Mutating a nanobody against the hydrogenase assembly chaperone HypC/HupF

The target, hydrogenase assembly chaperone HypC/HupF: MCVAVPAEVLEIKEGNIGLVDYGNLKQEVRLDLVDVKVGEYVLVHVGFAIQRLSREEGLETLEIFKQVYAALEE

The starting nanobody, numbered sequentially like the target: QVQLVESGGGLVQAGGSLRLSCAASESLSNYLLIGWFRQAPGPEREFVATIFWREGATYYRNSVKGRFTISRDNAKNTVYLQMNNMKPEDTAVYYCAAIPSDPPSPLDGKFYWGQGTQVTVSS

Predicted structure:
């Protein structure tokens, strides 16, 4: 099971391909399943963005994930 | 060679329900994902719902969450879209679409499309 960390959309390319950023890792993903803009966030599954988050939602979700990550490391 | 045949479209009153079927020509295990898109007059086709075969994971367009449910029947090679509490804005041609699992990566996969089935929701 993949832990879904929000990734920021840095670039939207032709063919519904997006470059997204997890911080230390950038990945090309398919955008066929979402309507998203550069600067917003996505959750990714099997190379597809499957959920759009606004920039505010993405930043808020990242904070929650940081708290969960800290709990799992204990 | 992917062949997809939709059925179950029709006319429904607002608040009503319909179930769409998509019969696939091959075992559903041959697909990375299979799902539904729709197209109303004017706009591009928009995503509605999908199921990723391996995990059985399902994803929905936000505007249909809680109202639509995608499911599968592997024995019949069929994917269903149960549409409840329908609204006039759900009026569209609904297309079944799938990506075969044989591409080396998701970036290489192309959607194969069915012929579409008309769904009309009267107010």
């Amino acid at each position: 099971m993949c832990v879904a960390v929000p990734a920021e959309v840095l670039e939207i390319k032709e063919g519904n391909i997006g470059l997204v950023d997890y911080g230390n890792l950038k990945q090309e993903v398919r955008l066929d399943l979402v309507d998203v803009k550069v600067g917003e966030y996505v959750l990714v599954h099997v190379g597809f963005a499957i959920q759009r988050l606004s920039r505010e939602e993405g930043l808020e979700t990242l904070e929650i994930f940081k708290q969960v990550y800290a709990a799992l490391e204990e | 060679q992917v062949q997809l045949v939709e059925s179950g479209g029709g006319l429904v009153q607002a608040g009503g329900s319909l179930r769409l079927s998509c019969a696939a020509s091959e075992s559903l295990s041959n697909y990375l994902l299979i799902g539904w898109f729709r197209q109303a007059p004017g706009p591009e086709r928009e995503f509605v719902a999908t199921i990723f075969w391996r995990e059985g994971a399902t994803y929905y367009r936000n505007s249909v969450k809680g109202r639509f449910t995608i499911s599968r029947d592997n024995a019949k090679n069929t994917v269903y879209l149960q549409m409840n509490n329908m609204k006039p804005e759900d009026t569209a041609v609904y297309y079944c679409a799938a990506i075969p699992s044989d591409p080396p990566s998701p970036l290489d996969g192309k959607f194969y499309w069915g012929q579409g089935t008309q769904v009309t929701v009267s107010s």

All structures and binding changes described here were predicted by a computational model, and none was measured.

The first mutant, L33D in the binder's CDR1, was computed to be unfavorable. The leucine had rested against the target's F48, and with aspartate the model could not place the binder reliably. A charge is probably a poor substitute for a hydrocarbon beside that ring.

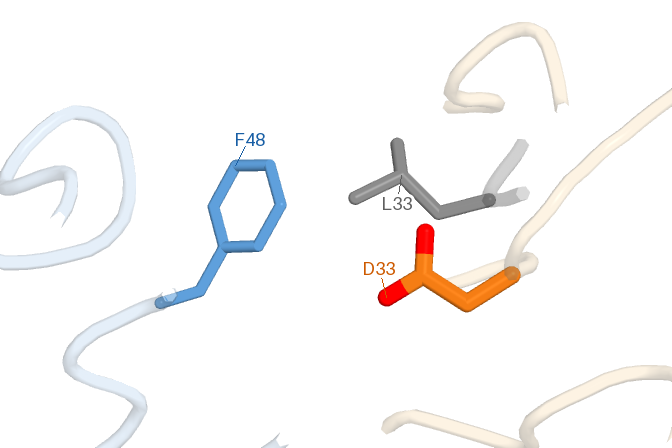
L33D beside target F48, with the old side chain in gray, the new one in orange and target residues in blue. These views use one predicted model apiece and draw its polar contacts as dashes; the text goes by what most predictions agree on, which may be fewer bonds.

With L33Y, the modelled interface held level. Tyrosine kept the F48 contact and reached the target's own L33, as did binder F37. However, binder F52 lost touch with target L33 and I50, so the gains may have been offset. The parent stayed.

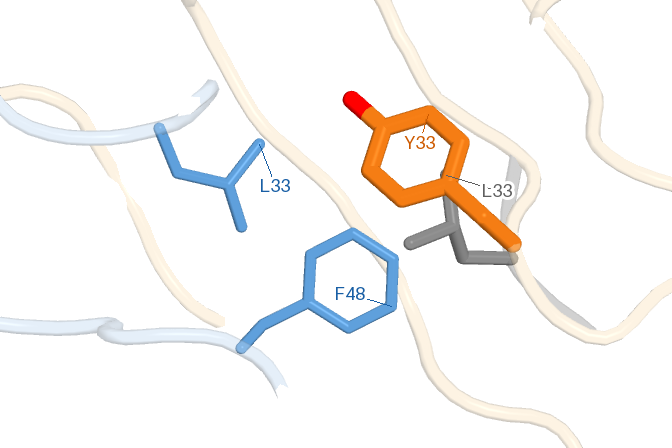
L33Y with target L33 and F48.

Y59A, in CDR2, was computed to be neutral and was not kept. Tyrosine had lain against target H45 and I50. Alanine still touched I50, and binder A57 picked up H45, which suggests that the large ring was dispensable.

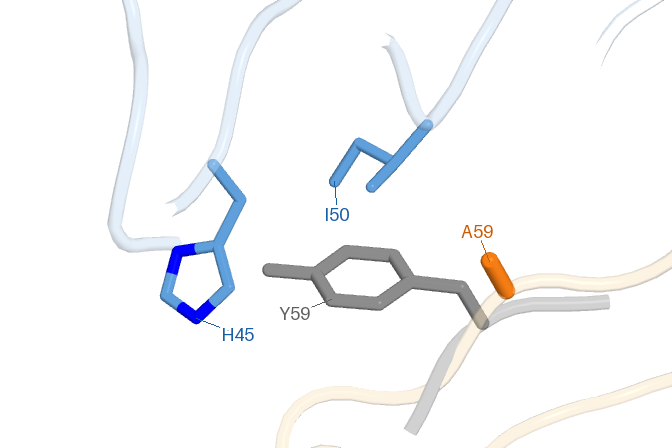
Y59A with target H45 and I50.

E55L, also in CDR2, left the prediction essentially unchanged, and the parent stood. Glutamate had leaned on target H45, whereas leucine found no lasting partner. That contact apparently contributed little.

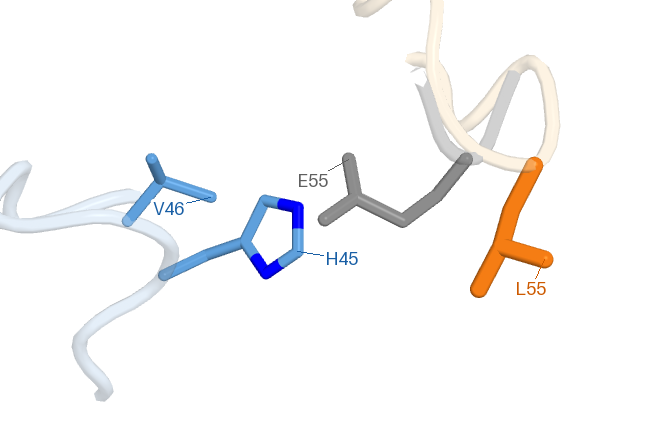
E55L with target H45 and V46.

In CDR3, F111K made the modelled interface deteriorate. Phenylalanine had packed against target D32. Lysine might in principle have paired with that acid, but no dependable binding arrangement emerged.

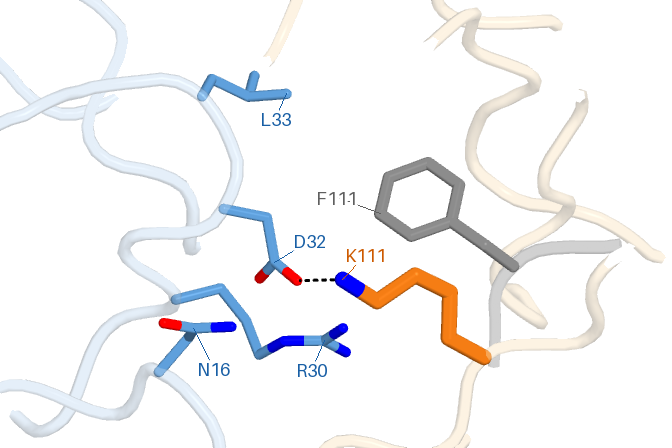
F111K near target R30, D32 and L33.

The opposite charge, F111E, was also computed to be unfavorable. The ring's contact with target D32 again gave way to an uncertain pose. Repulsion from D32 could contribute, but since both charges fared poorly, losing the aromatic surface was the likelier shared cause.

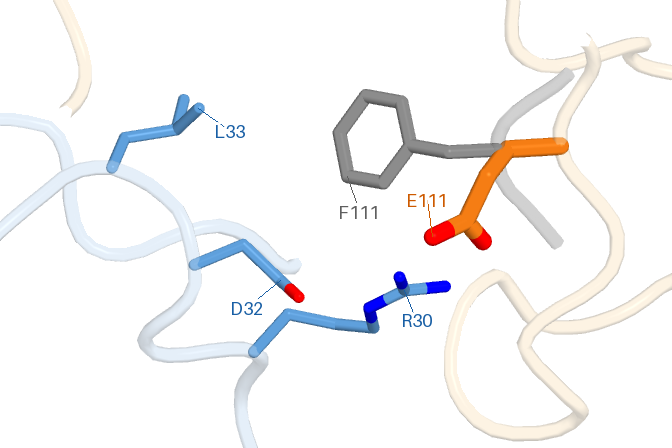
F111E, laid onto the parent's pose, near target R30, D32 and L33.

With E55D, the modelled interface improved. Where glutamate had merely touched target H45, aspartate formed a hydrogen bond to it. The charge was the same, so the shorter side chain probably positioned its carboxylate better for the histidine. This mutant became the parent.

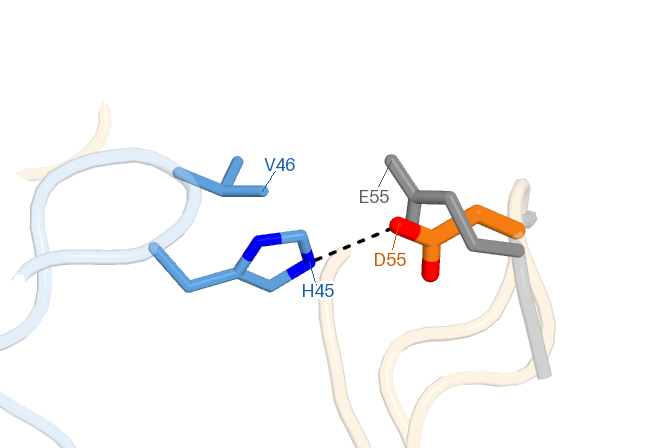
E55D with target H45 and V46.

L33W+T50Q+L107Q was computed to be strongly unfavorable. In the parent, binder L33 met target F48, T50 grazed target L33, and L107 lay along target E28, V29 and R30. The mutant had no trustworthy pose. Crowding by tryptophan or the added polarity of the glutamines could be responsible, but their effects could not be separated.

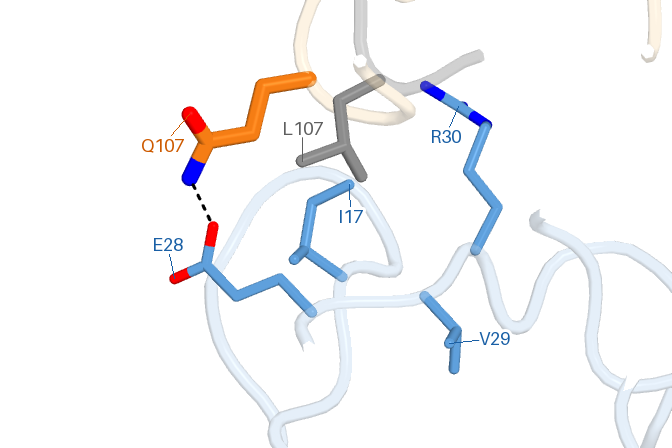
L107Q with target I17, E28, V29 and R30.

The modelled interface deteriorated sharply with L33E+D55Q+P106M. These mutations put a charge beside target F48, replaced the aspartate bonded to H45, and removed a proline that touched G47 and F48 while its backbone bonded to R30. The model no longer settled on a pose. The result echoed L33D, although any of the mutations could have contributed.

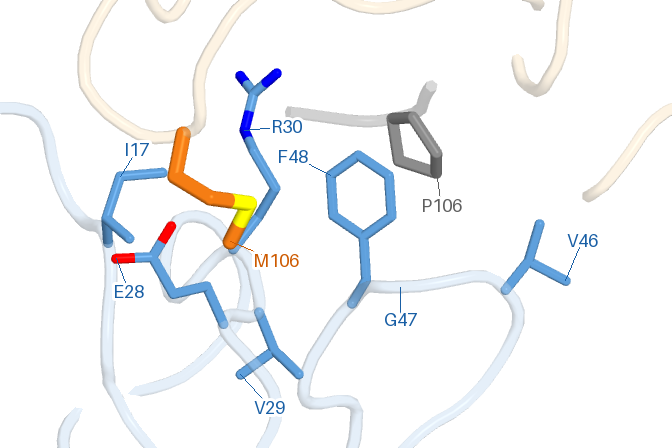
P106M, laid onto the parent's pose, near target R30, V46, G47 and F48.

S101D+P103V+F111W, all in CDR3, was computed to be favorable. Positions 101 and 103 had no stable target contact before or after. Tryptophan kept the packing against target D32, added a hydrogen bond to it, and reached target L33. Meanwhile binder P106 lost its contacts with G47 and F48, and L107 lost R30. An indole offers both a broad ring and a hydrogen-bond donor, making W111 a plausible but unproven source of the gain. All three mutations were carried forward.

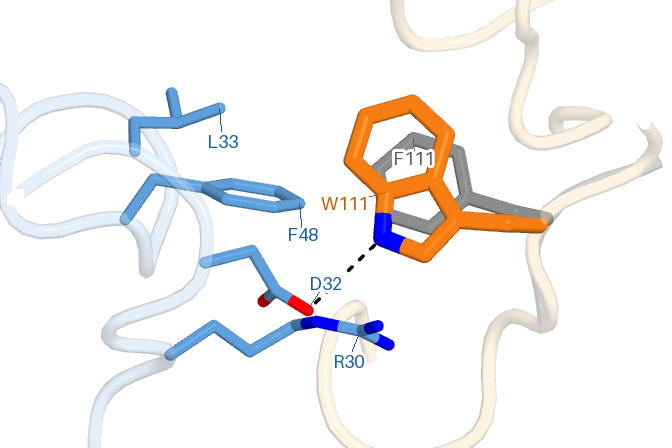
F111W with target R30, D32, L33 and F48.

L107V made no appreciable difference to the prediction. Valine kept leucine's contacts with target E28 and V29 and added I17. Binder I99 also reached R30, and P106 regained G47 and F48. These extra contacts brought no computed benefit, and the parent was retained.

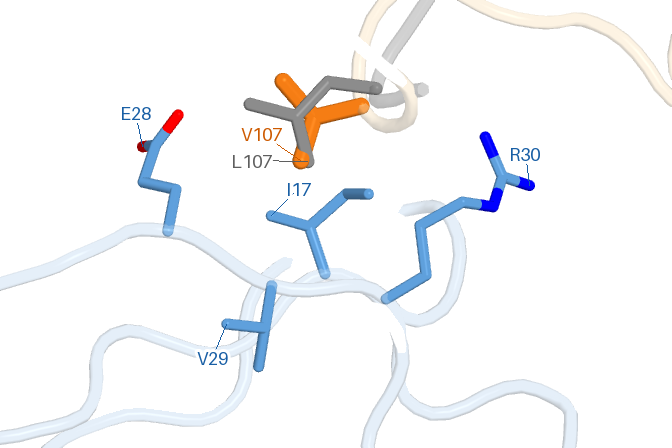
L107V with target I17, E28, V29 and R30.

For L33K+F52K+D55E, the computed effect was severely unfavorable. Binder L33 had covered target F48, F52 had spanned H45, V46, F48 and I50, and D55 had bonded to H45. No reliable pose remained. Two lysines facing a largely hydrophobic patch were a likely cause, compounded by undoing the earlier gain at position 55.

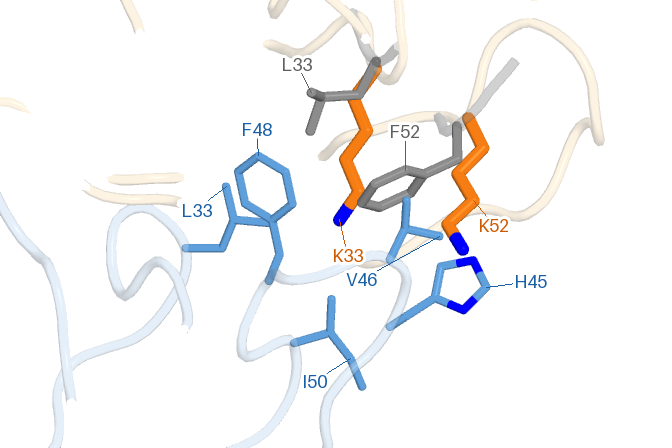
F52K and L33K, laid onto the parent's pose, near target H45, V46, F48 and I50.

F52Y+D55Y+G109S likewise caused a large deterioration of the modelled interface. It added a hydroxyl to the ring on that same patch, replaced the partner of target H45 with a bulky ring, and gave a side chain to the glycine whose backbone bonded to target R30. The binder's placement became uncertain, and no single mutation could be blamed.

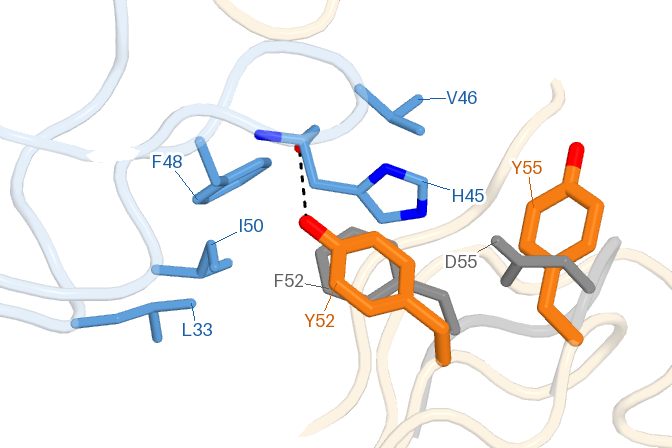
F52Y and D55Y near target H45, V46, F48 and I50.

L33F came out about even in the prediction and was set aside. Like tyrosine, phenylalanine kept target F48 and reached target L33. Binder P106 gained contacts with R30, G47 and F48, but binder L32 lost F48, F52 lost I50, and G109 lost its bond to R30. Once more, a ring here seemed to trade some contacts for others.

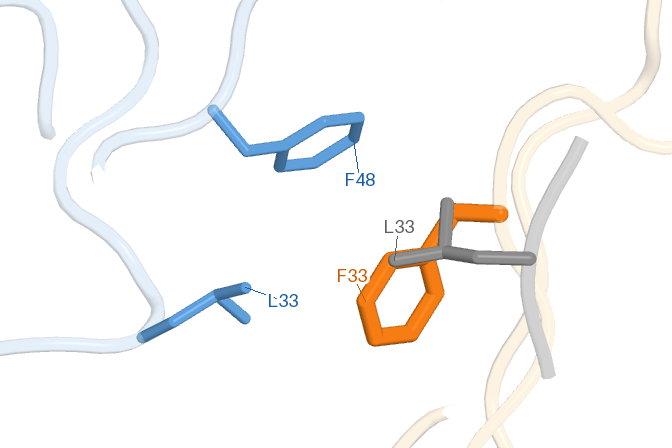
L33F with target L33 and F48.

F52L+P106I+G109L was computed to be markedly unfavorable. This time a pose survived: positions 106 and 109 both kept their backbone hydrogen bonds to target R30, and I106 touched G47 and F48. Leucine at 52, however, held only V46, giving up H45, F48 and I50. That shrunken footprint was the most visible explanation, though strain from the CDR3 mutations was also possible.

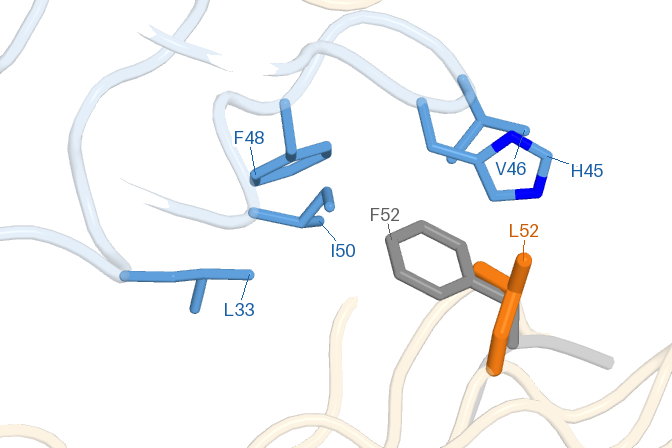
F52L with target H45, V46, F48 and I50.

W53I, in CDR2, improved the modelled interface and gave a new parent. Neither tryptophan nor isoleucine touched the target consistently, so the contacts did not explain the result. An indirect effect on the loop carrying F52 and D55 was one possibility.

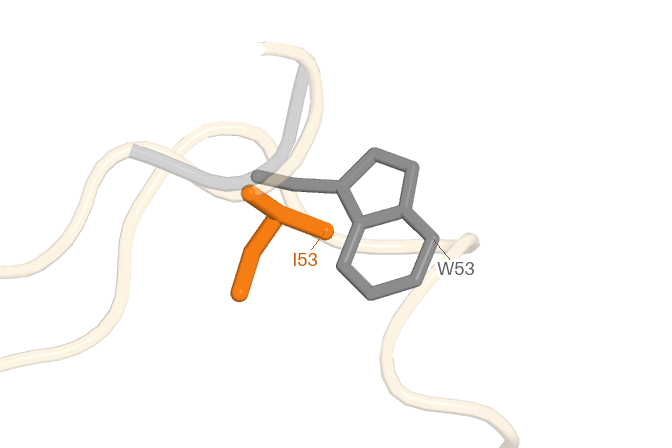
W53I, with no target residue close enough to be drawn.

R54F+L107A+W111F was computed to be unfavorable. Phenylalanine at 54 reached target V46, where arginine had had no regular partner. But alanine at 107 gave up E28 and V29 and only brushed I17 and R30, while F111 still touched D32 but lost the hydrogen bond and target L33. These losses probably outweighed the new contact, and the parent stayed.

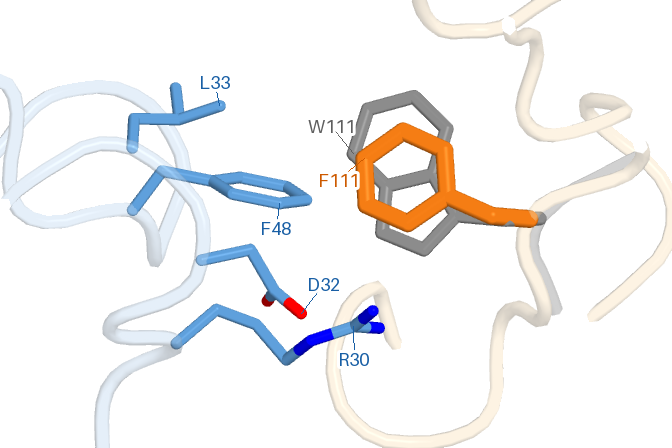
W111F with target R30, D32, L33 and F48.

The best design overall therefore carried W53I+E55D+S101D+P103V+F111W. Its modelled interface was confidently predicted and greatly improved over the start.

Its sequence: QVQLVESGGGLVQAGGSLRLSCAASESLSNYLLIGWFRQAPGPEREFVATIFIRDGATYYRNSVKGRFTISRDNAKNTVYLQMNNMKPEDTAVYYCAAIPDDVPSPLDGKWYWGQGTQVTVSS

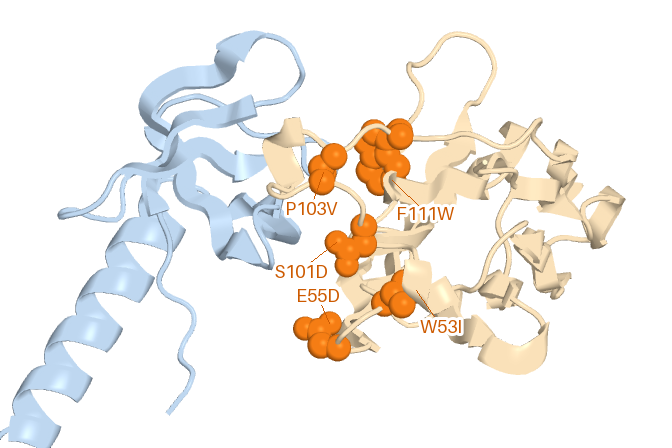
The final complex, with the target in pale blue, the binder in pale orange and the side chains that differ from the start as orange spheres.

Taken together, the predictions favored hydrophobic cover for the target's F48 and its neighbors. Binder L32, L33 and I99 met F48, F52 spanned H45, V46, F48 and I50, and framework F47 met target L33. At binder position 33, leucine sufficed, and phenylalanine or tyrosine added nothing. Every mutant that replaced F52 fared much worse, although always alongside other mutations.

Around that patch, the predictions favored well-placed hydrogen bonds: a short aspartate at 55 for target H45, tryptophan at 111 for D32, and the backbones of P106 and G109 for R30. Leucine or valine served at 107, along target E28 and V29, while 59 tolerated alanine. Isoleucine was preferred to tryptophan at 53, without direct contact. The predictions argued against charges at binder positions 33 and 111, against giving up F52, and against assuming that more contacts mean a better interface.